Engineer: The target is an Hpt domain protein from Pseudoalteromonas: MFNQTTVKQLEADVGKDVLGQLFAVFKSEATKLTEQIMAVTTLDNDAVRFSHSLKSCARSYGADQLGALAETLEAHAKNNDTAFFAERALLPEIHSATMAAIPIS

The starting binder is a nanobody: QVQLQESGGGLVQAGGSLRLSCAASGRTSSIKAMGWFRQAPGKEREFVAAVDWRSGDTYYADSVKGRFTISRDNAKNTVFLQMNSLKPEDTAVYYCAGQPVAYQYDSASLYIYWGKGTQVTVSS

Where does it sit?

Analyst: On a mostly helical surface. Its CDR1 loop meets target Ala12, Asp13 and Val14, while CDR3 reaches Leu22, Glu29 and the stretch from Ser56 to Tyr61. All structures and binding effects here are computed, not measured. Numbering is sequential along each chain, without an antibody scheme.

Engineer: The first round changes the binder with p.Tyr103Val and p.Leu110Lys. Tyr103 rests against target Ser56 and Cys57, and Leu110 against Glu29. How well does it bind afterward?

Analyst: Probably far less well. No reliable pose is predicted, and neither substitution can be blamed alone.

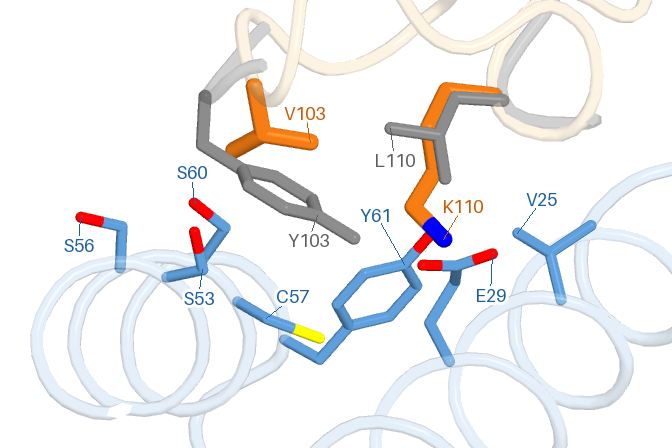
Substitutions p.Tyr103Val and p.Leu110Lys on the earlier pose, with old side chains gray, new ones orange, and target residues, including Glu29, Ser56 and Cys57, blue. Dashes in these pictures mark polar contacts in a single prediction; the text goes by what most predictions agree on, which may be fewer bonds.

Engineer: Binder Tyr113 grazes target Val14 and Val18. Does p.Tyr113His weaken or strengthen association?

Analyst: It is predicted to weaken it greatly. The binder's placement becomes uncertain, which such light contacts don't explain.

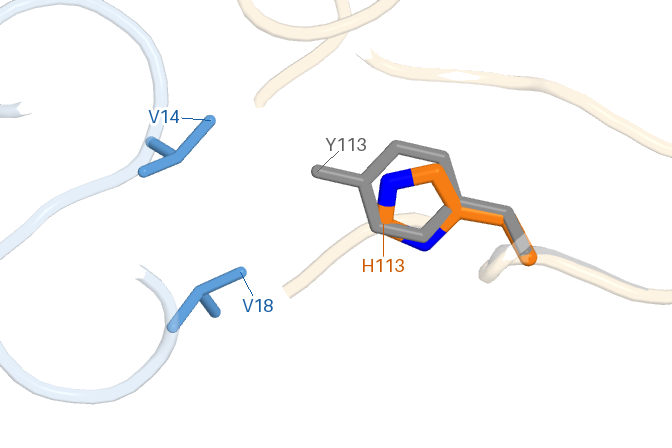
Substitution p.Tyr113His on the earlier pose, beside target Val14 and Val18.

Engineer: Binder Pro100 touches target Val14 and Leu22, and Val101 touches Leu22 and Tyr61. Is p.Pro100Leu with p.Val101Lys beneficial, detrimental or neutral?

Analyst: Strongly detrimental, as modelled. The binder relocates, with Leu100 against target Glu93 and Ile94, and Lys101 salt-bridged to Glu87. The original hydrophobic patch may not accommodate a charge.

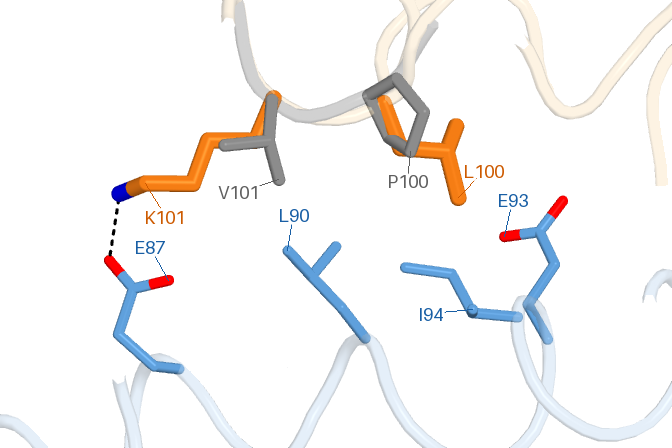
Substitutions p.Pro100Leu and p.Val101Lys, with target Glu87, Glu93 and Ile94.

Engineer: Binder Lys32 forms a salt bridge with target Asp13. How is binding after p.Lys32Arg plus p.Pro100Ile, which replaces the proline on target Val14 and Leu22?

Analyst: Probably much poorer, with no dependable pose. Arginine keeps the charge, so shape or bulk at either position may matter.

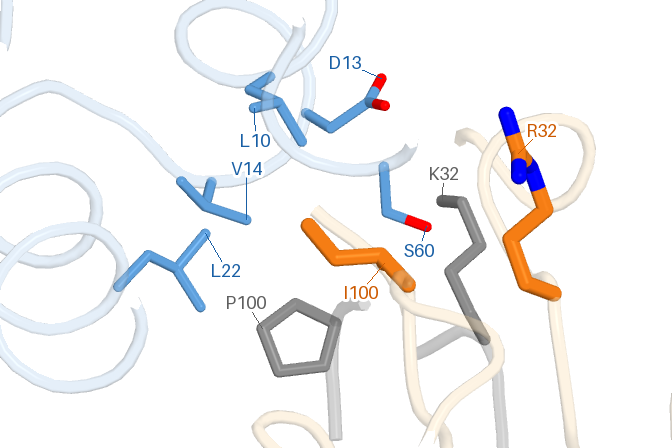
Substitutions p.Lys32Arg and p.Pro100Ile, with target Asp13, Val14 and Leu22.

Engineer: Binder Val101 sits on target Leu22 and Tyr61, and Ser109 hydrogen-bonds to Glu29. Do p.Val101Leu and p.Ser109Arg weaken or strengthen association?

Analyst: They weaken it sharply in the prediction, leaving the pose unresolved. Both side chains grow, so crowding is possible.

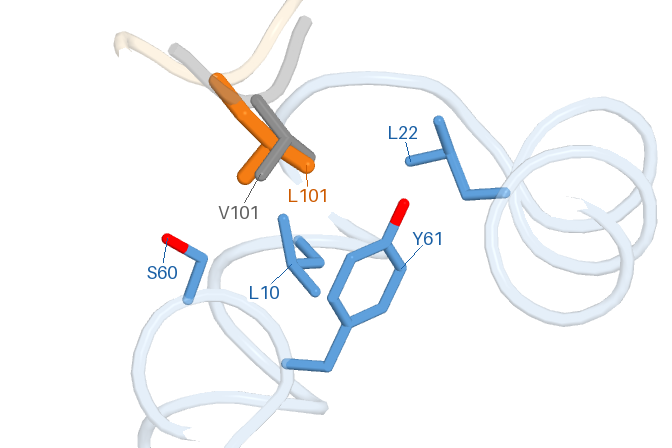
Substitution p.Val101Leu, with target Leu22, Ser60 and Tyr61.

Engineer: Binder Ser30 lies against target Val14. Which label fits p.Ser30Leu?

Analyst: Predicted to be highly detrimental. No trustworthy pose emerges, perhaps because leucine is too large for this spot.

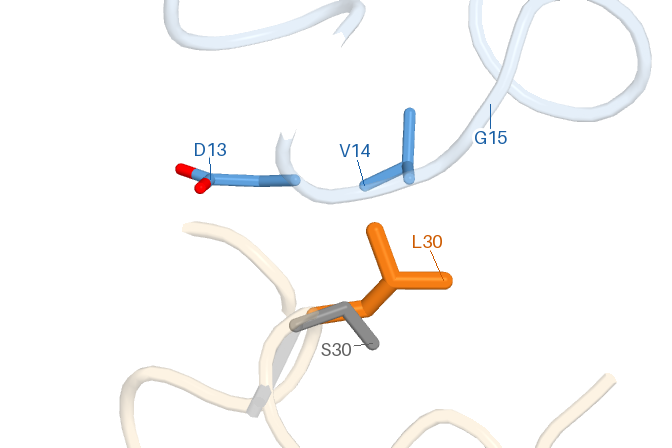
Substitution p.Ser30Leu on the earlier pose, beside target Asp13, Val14 and Gly15.

Engineer: Next, p.Val101Asn replaces the valine on target Leu22 and Tyr61, and p.Ser107Lys a serine brushing Glu29. How well does that bind?

Analyst: Probably far less well, and its placement is unclear. Polar asparagine may suit that hydrophobic patch poorly, though the lysine could contribute.

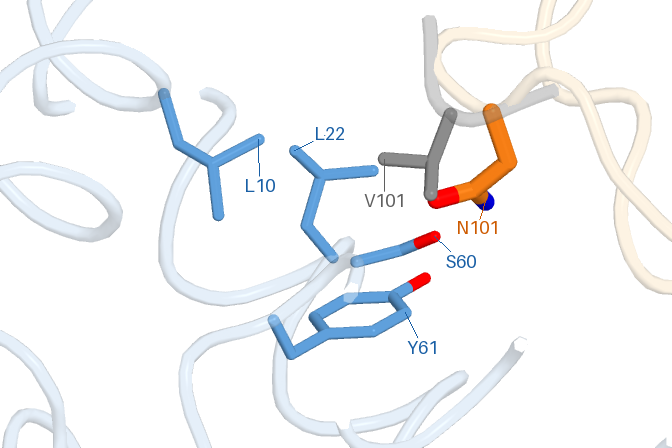
Substitution p.Val101Asn on the earlier pose, beside target Leu22 and Tyr61.

Engineer: Binder Arg27 hydrogen-bonds to the backbone of target Ala12 and Asp13 and leans on Asp13 and Val14. Does p.Arg27Gln, with p.Pro100Met over target Val14 and Leu22, weaken or strengthen association?

Analyst: A large weakening is predicted, with no credible pose. Lost backbone bonds or added bulk could be responsible. The starting design remains the best so far.

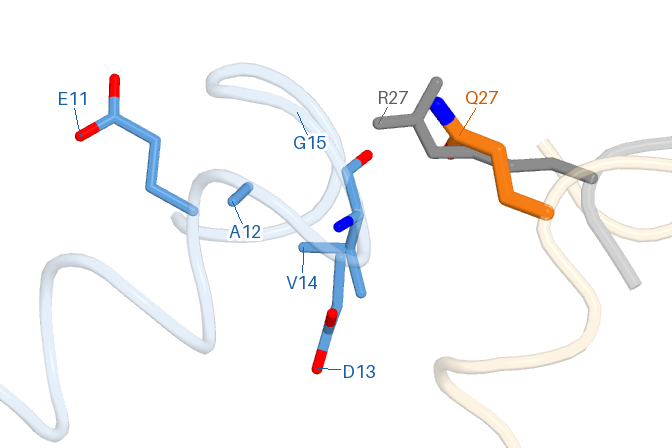
Substitution p.Arg27Gln, with target Ala12, Asp13 and Val14.

Engineer: Choose a label for p.Tyr103Trp, which changes the ring on target Ser56 and Cys57.

Analyst: Beneficial, by prediction, and this becomes the best design so far. Trp103 keeps those contacts and adds target Glu29, Leu33, Ser53 and Ser60. Its broader ring probably fills the space between the helices more completely.

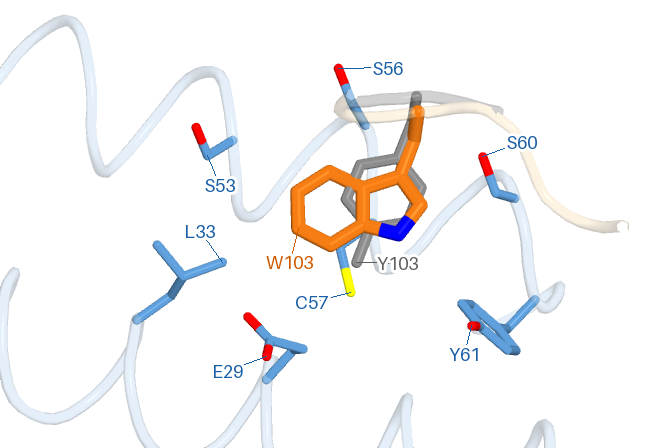
Substitution p.Tyr103Trp, with target Glu29, Leu33, Ser53, Ser56, Cys57 and Ser60.

Engineer: Then p.Arg27Asn and p.Trp103Asn replace the backbone-binding arginine and that ring. How is binding now?

Analyst: Probably much worse. The pose changes and neither asparagine holds a consistent contact, plausibly because both lack the reach of their predecessors.

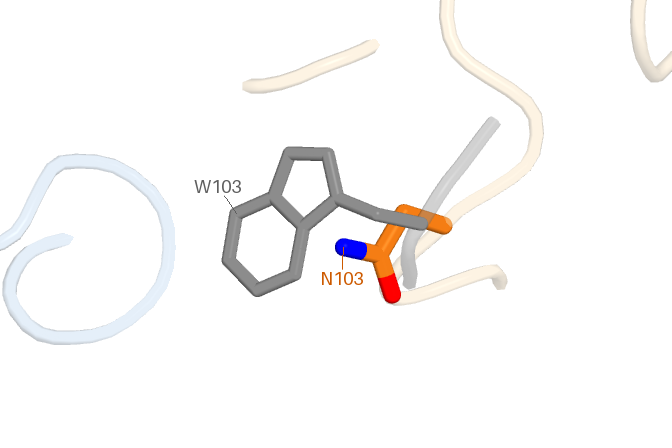
Substitution p.Trp103Asn, with no target residue near enough to draw.

Engineer: In the best design so far, Ser107 has no consistent contact and Ser109 hydrogen-bonds to target Glu29. Do p.Ser107Ile and p.Ser109Asn weaken or strengthen association?

Analyst: They are predicted to strengthen it, and both carry forward alongside Trp103. Asn109 keeps the bond to target Glu29, which Ile107 just brushes. These similar contacts don't clearly explain the gain or show which substitution supplies it.

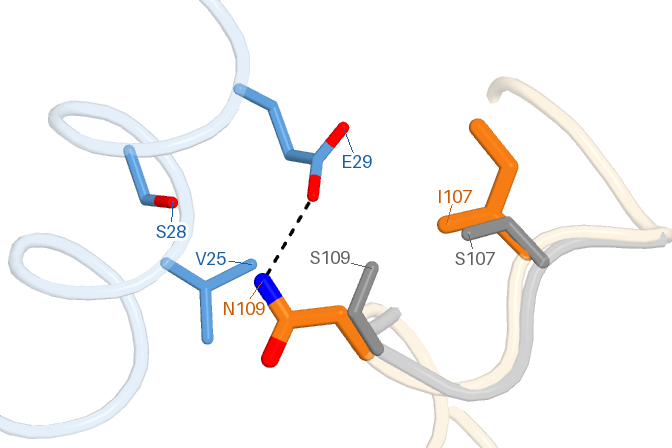
Substitutions p.Ser107Ile and p.Ser109Asn, with target Val25, Ser28 and Glu29.

Engineer: Binder Gln104 hydrogen-bonds to target Ser53, and Ile112 rests on Gln21. Is p.Gln104Gly with p.Ile112Asn beneficial, detrimental or neutral?

Analyst: Detrimental, as modelled. Gly104 loses contact, Asn112 meets target Val18, and the pose shifts. Binder Trp103 gains target Val25, Phe26 and a hydrogen bond to Tyr61, but binder Arg27 and Ser30 leave Val14, and Val101 leaves Leu22. The gains apparently don't cover the losses.

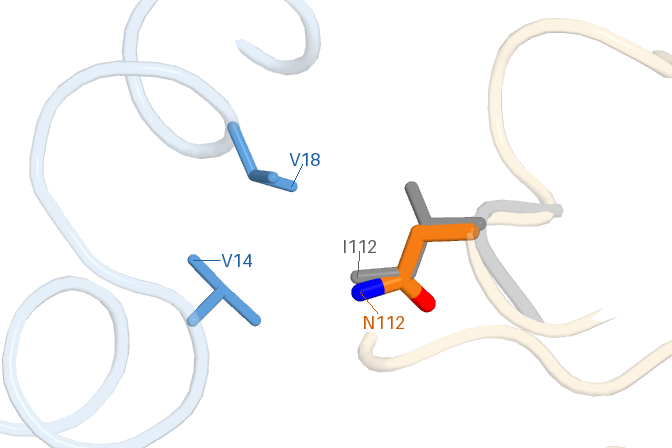
Substitution p.Ile112Asn, with target Val14 and Val18.

Engineer: How is binding after p.Arg27Tyr and p.Gln104Lys, which replace the hydrogen-bond partners of the target's backbone and Ser53?

Analyst: Probably poorer. Tyr27 lies against target Asp13 without the backbone bonds, and Lys104 finds no stable partner. Binder Ser30 also loses target Val14, while Asn109 and Leu110 lose Glu29. The original bonds may help seat both loops.

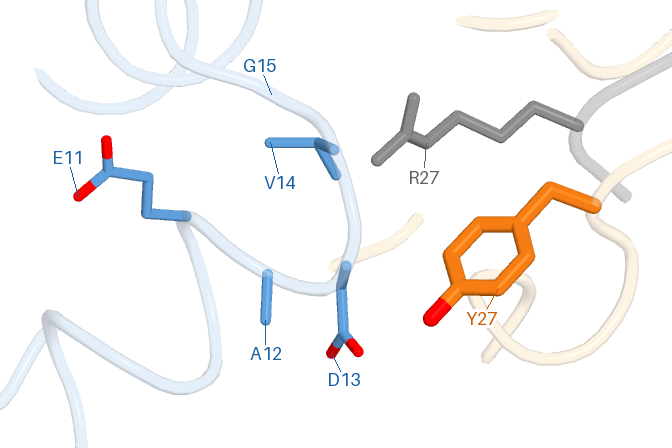
Substitution p.Arg27Tyr, with target Ala12, Asp13 and Val14.

Engineer: Binder Leu110 presses on target Glu29, and Tyr113 skims Val14. Do p.Leu110His and p.Tyr113Leu weaken or strengthen association?

Analyst: They are expected to weaken it greatly, and the pose is uncertain. Given the earlier histidine result at 113, that tyrosine may support the loop's shape, though losing Leu110 could also matter.

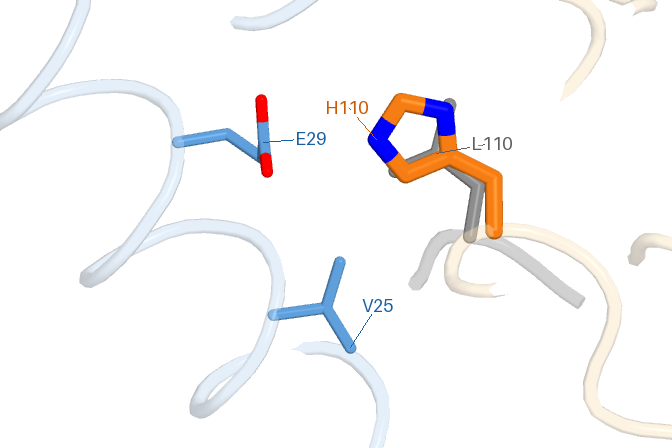
Substitution p.Leu110His, with target Val25 and Glu29.

Engineer: Which label fits p.Arg27Ile with p.Tyr113Arg? The old arginine bonds to the target's backbone, and both old residues meet its Val14, the tyrosine only lightly.

Analyst: Strongly detrimental in the prediction. Ile27 holds no contact, Arg113 grazes target Val18, and binder Leu110 loses Glu29. Isoleucine's side chain cannot donate hydrogen bonds, which may be part of the cost.

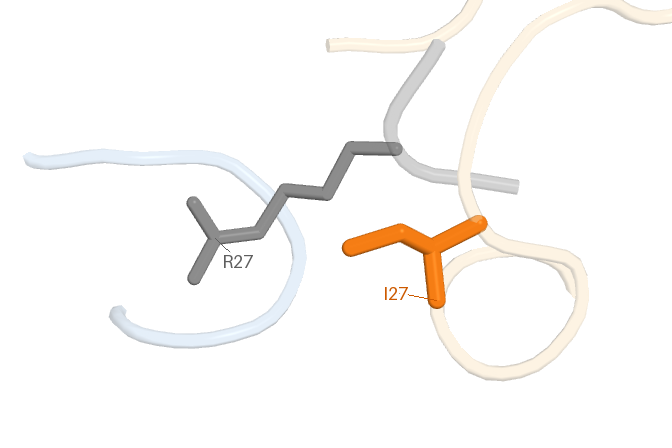
Substitution p.Arg27Ile, with no target residue near enough to draw.

Engineer: Binder Ser30 and Pro100 both touch target Val14, and the proline also meets Leu22. After p.Ser30Ala and p.Pro100Ala, how well does it bind?

Analyst: Probably better, making this the best design so far. Ala30 keeps target Val14, Ala100 keeps only Leu22, and binder Ile112 now reaches Leu22 too. Small side chains may let the loops settle more snugly, though neither substitution is isolated.

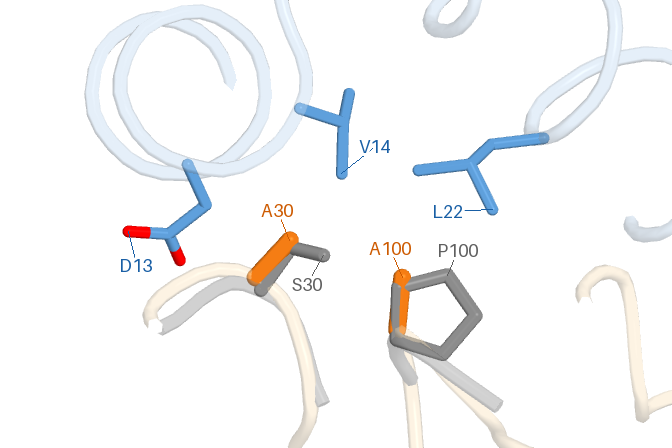
Substitutions p.Ser30Ala and p.Pro100Ala, with target Asp13, Val14 and Leu22.

Engineer: Binder Val101 now touches target Leu22, Ser60 and Tyr61, while Trp103 spans the helices. Do p.Val101Ile and p.Trp103Thr weaken or strengthen association?

Analyst: They weaken it greatly, as modelled. Ile101 trades target Leu22 for Leu10, and Thr103 only skims Ser56, Cys57 and Ser60, although binder Gln104 gains packing against Ser53. Losing the ring is a plausible cause.

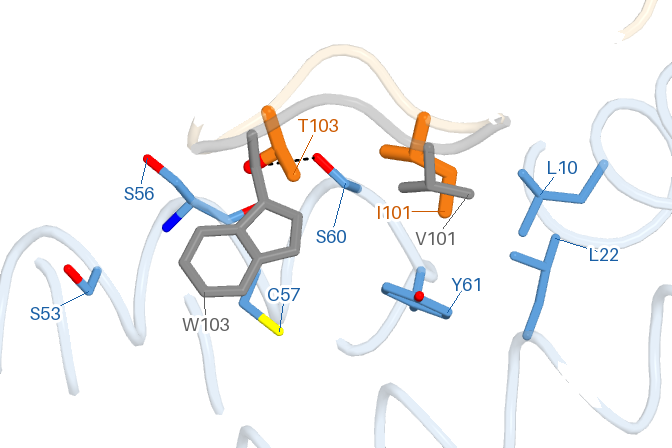
Substitutions p.Val101Ile and p.Trp103Thr, with target Leu10, Leu22, Cys57 and Tyr61.

Engineer: And which label fits p.Trp103Ala alone, removing the ring from target Glu29, Leu33 and the helix around Cys57?

Analyst: Predicted to be severely detrimental. Ala103 scarcely reaches target Ser56, Cys57 and Ser60, and binder Gln104 again settles against Ser53. This single change supports the ring's packing as a major contribution.

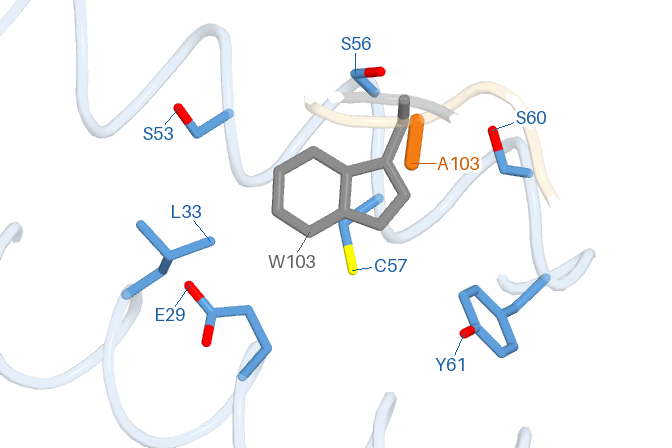
Substitution p.Trp103Ala, with target Glu29, Leu33, Ser56, Cys57 and Ser60.

Engineer: Which design is best overall?

Analyst: The one carrying p.Ser30Ala, p.Pro100Ala, p.Tyr103Trp, p.Ser107Ile and p.Ser109Asn, predicted to be far better than the start, with a confidently modelled interface: QVQLQESGGGLVQAGGSLRLSCAASGRTSAIKAMGWFRQAPGKEREFVAAVDWRSGDTYYADSVKGRFTISRDNAKNTVFLQMNSLKPEDTAVYYCAGQAVAWQYDIANLYIYWGKGTQVTVSS

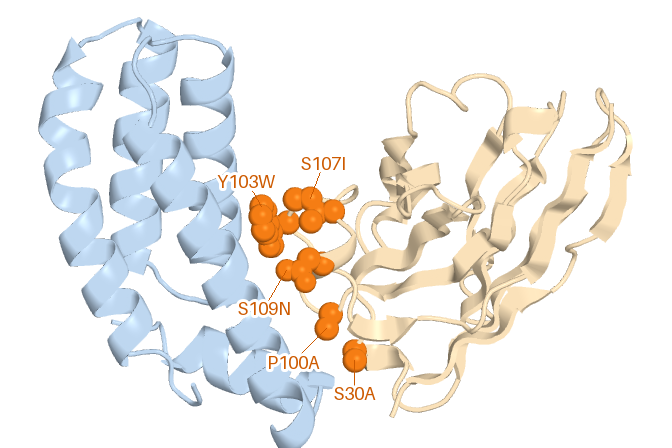
The final complex, with the target pale blue, the binder pale orange and side chains that differ from the start as orange spheres.

Engineer: What does this target want from a binder?

Analyst: The predictions favor a large aromatic at binder position 103, with tryptophan bridging target Glu29 and Leu33 to the helix around Cys57. In CDR1, they favor Arg27 bonding to the backbone of target Ala12 and Asp13, with Lys32 paired to Asp13. Nonpolar binder residues Ala100, Val101 and Ile112 cover target Leu22, while target Glu29 takes a hydrogen bond from Asn109 and packing from Leu110. Small side chains appear to suit binder positions 30 and 100.

Single substitutions argue against leucine at 30, histidine in place of Tyr113, and removing the ring at 103. The predictions also disfavor replacing Arg27, adding bulk at 100 or 101, and putting polar or charged residues at 101 or 110, though those lessons come from paired changes and are less certain.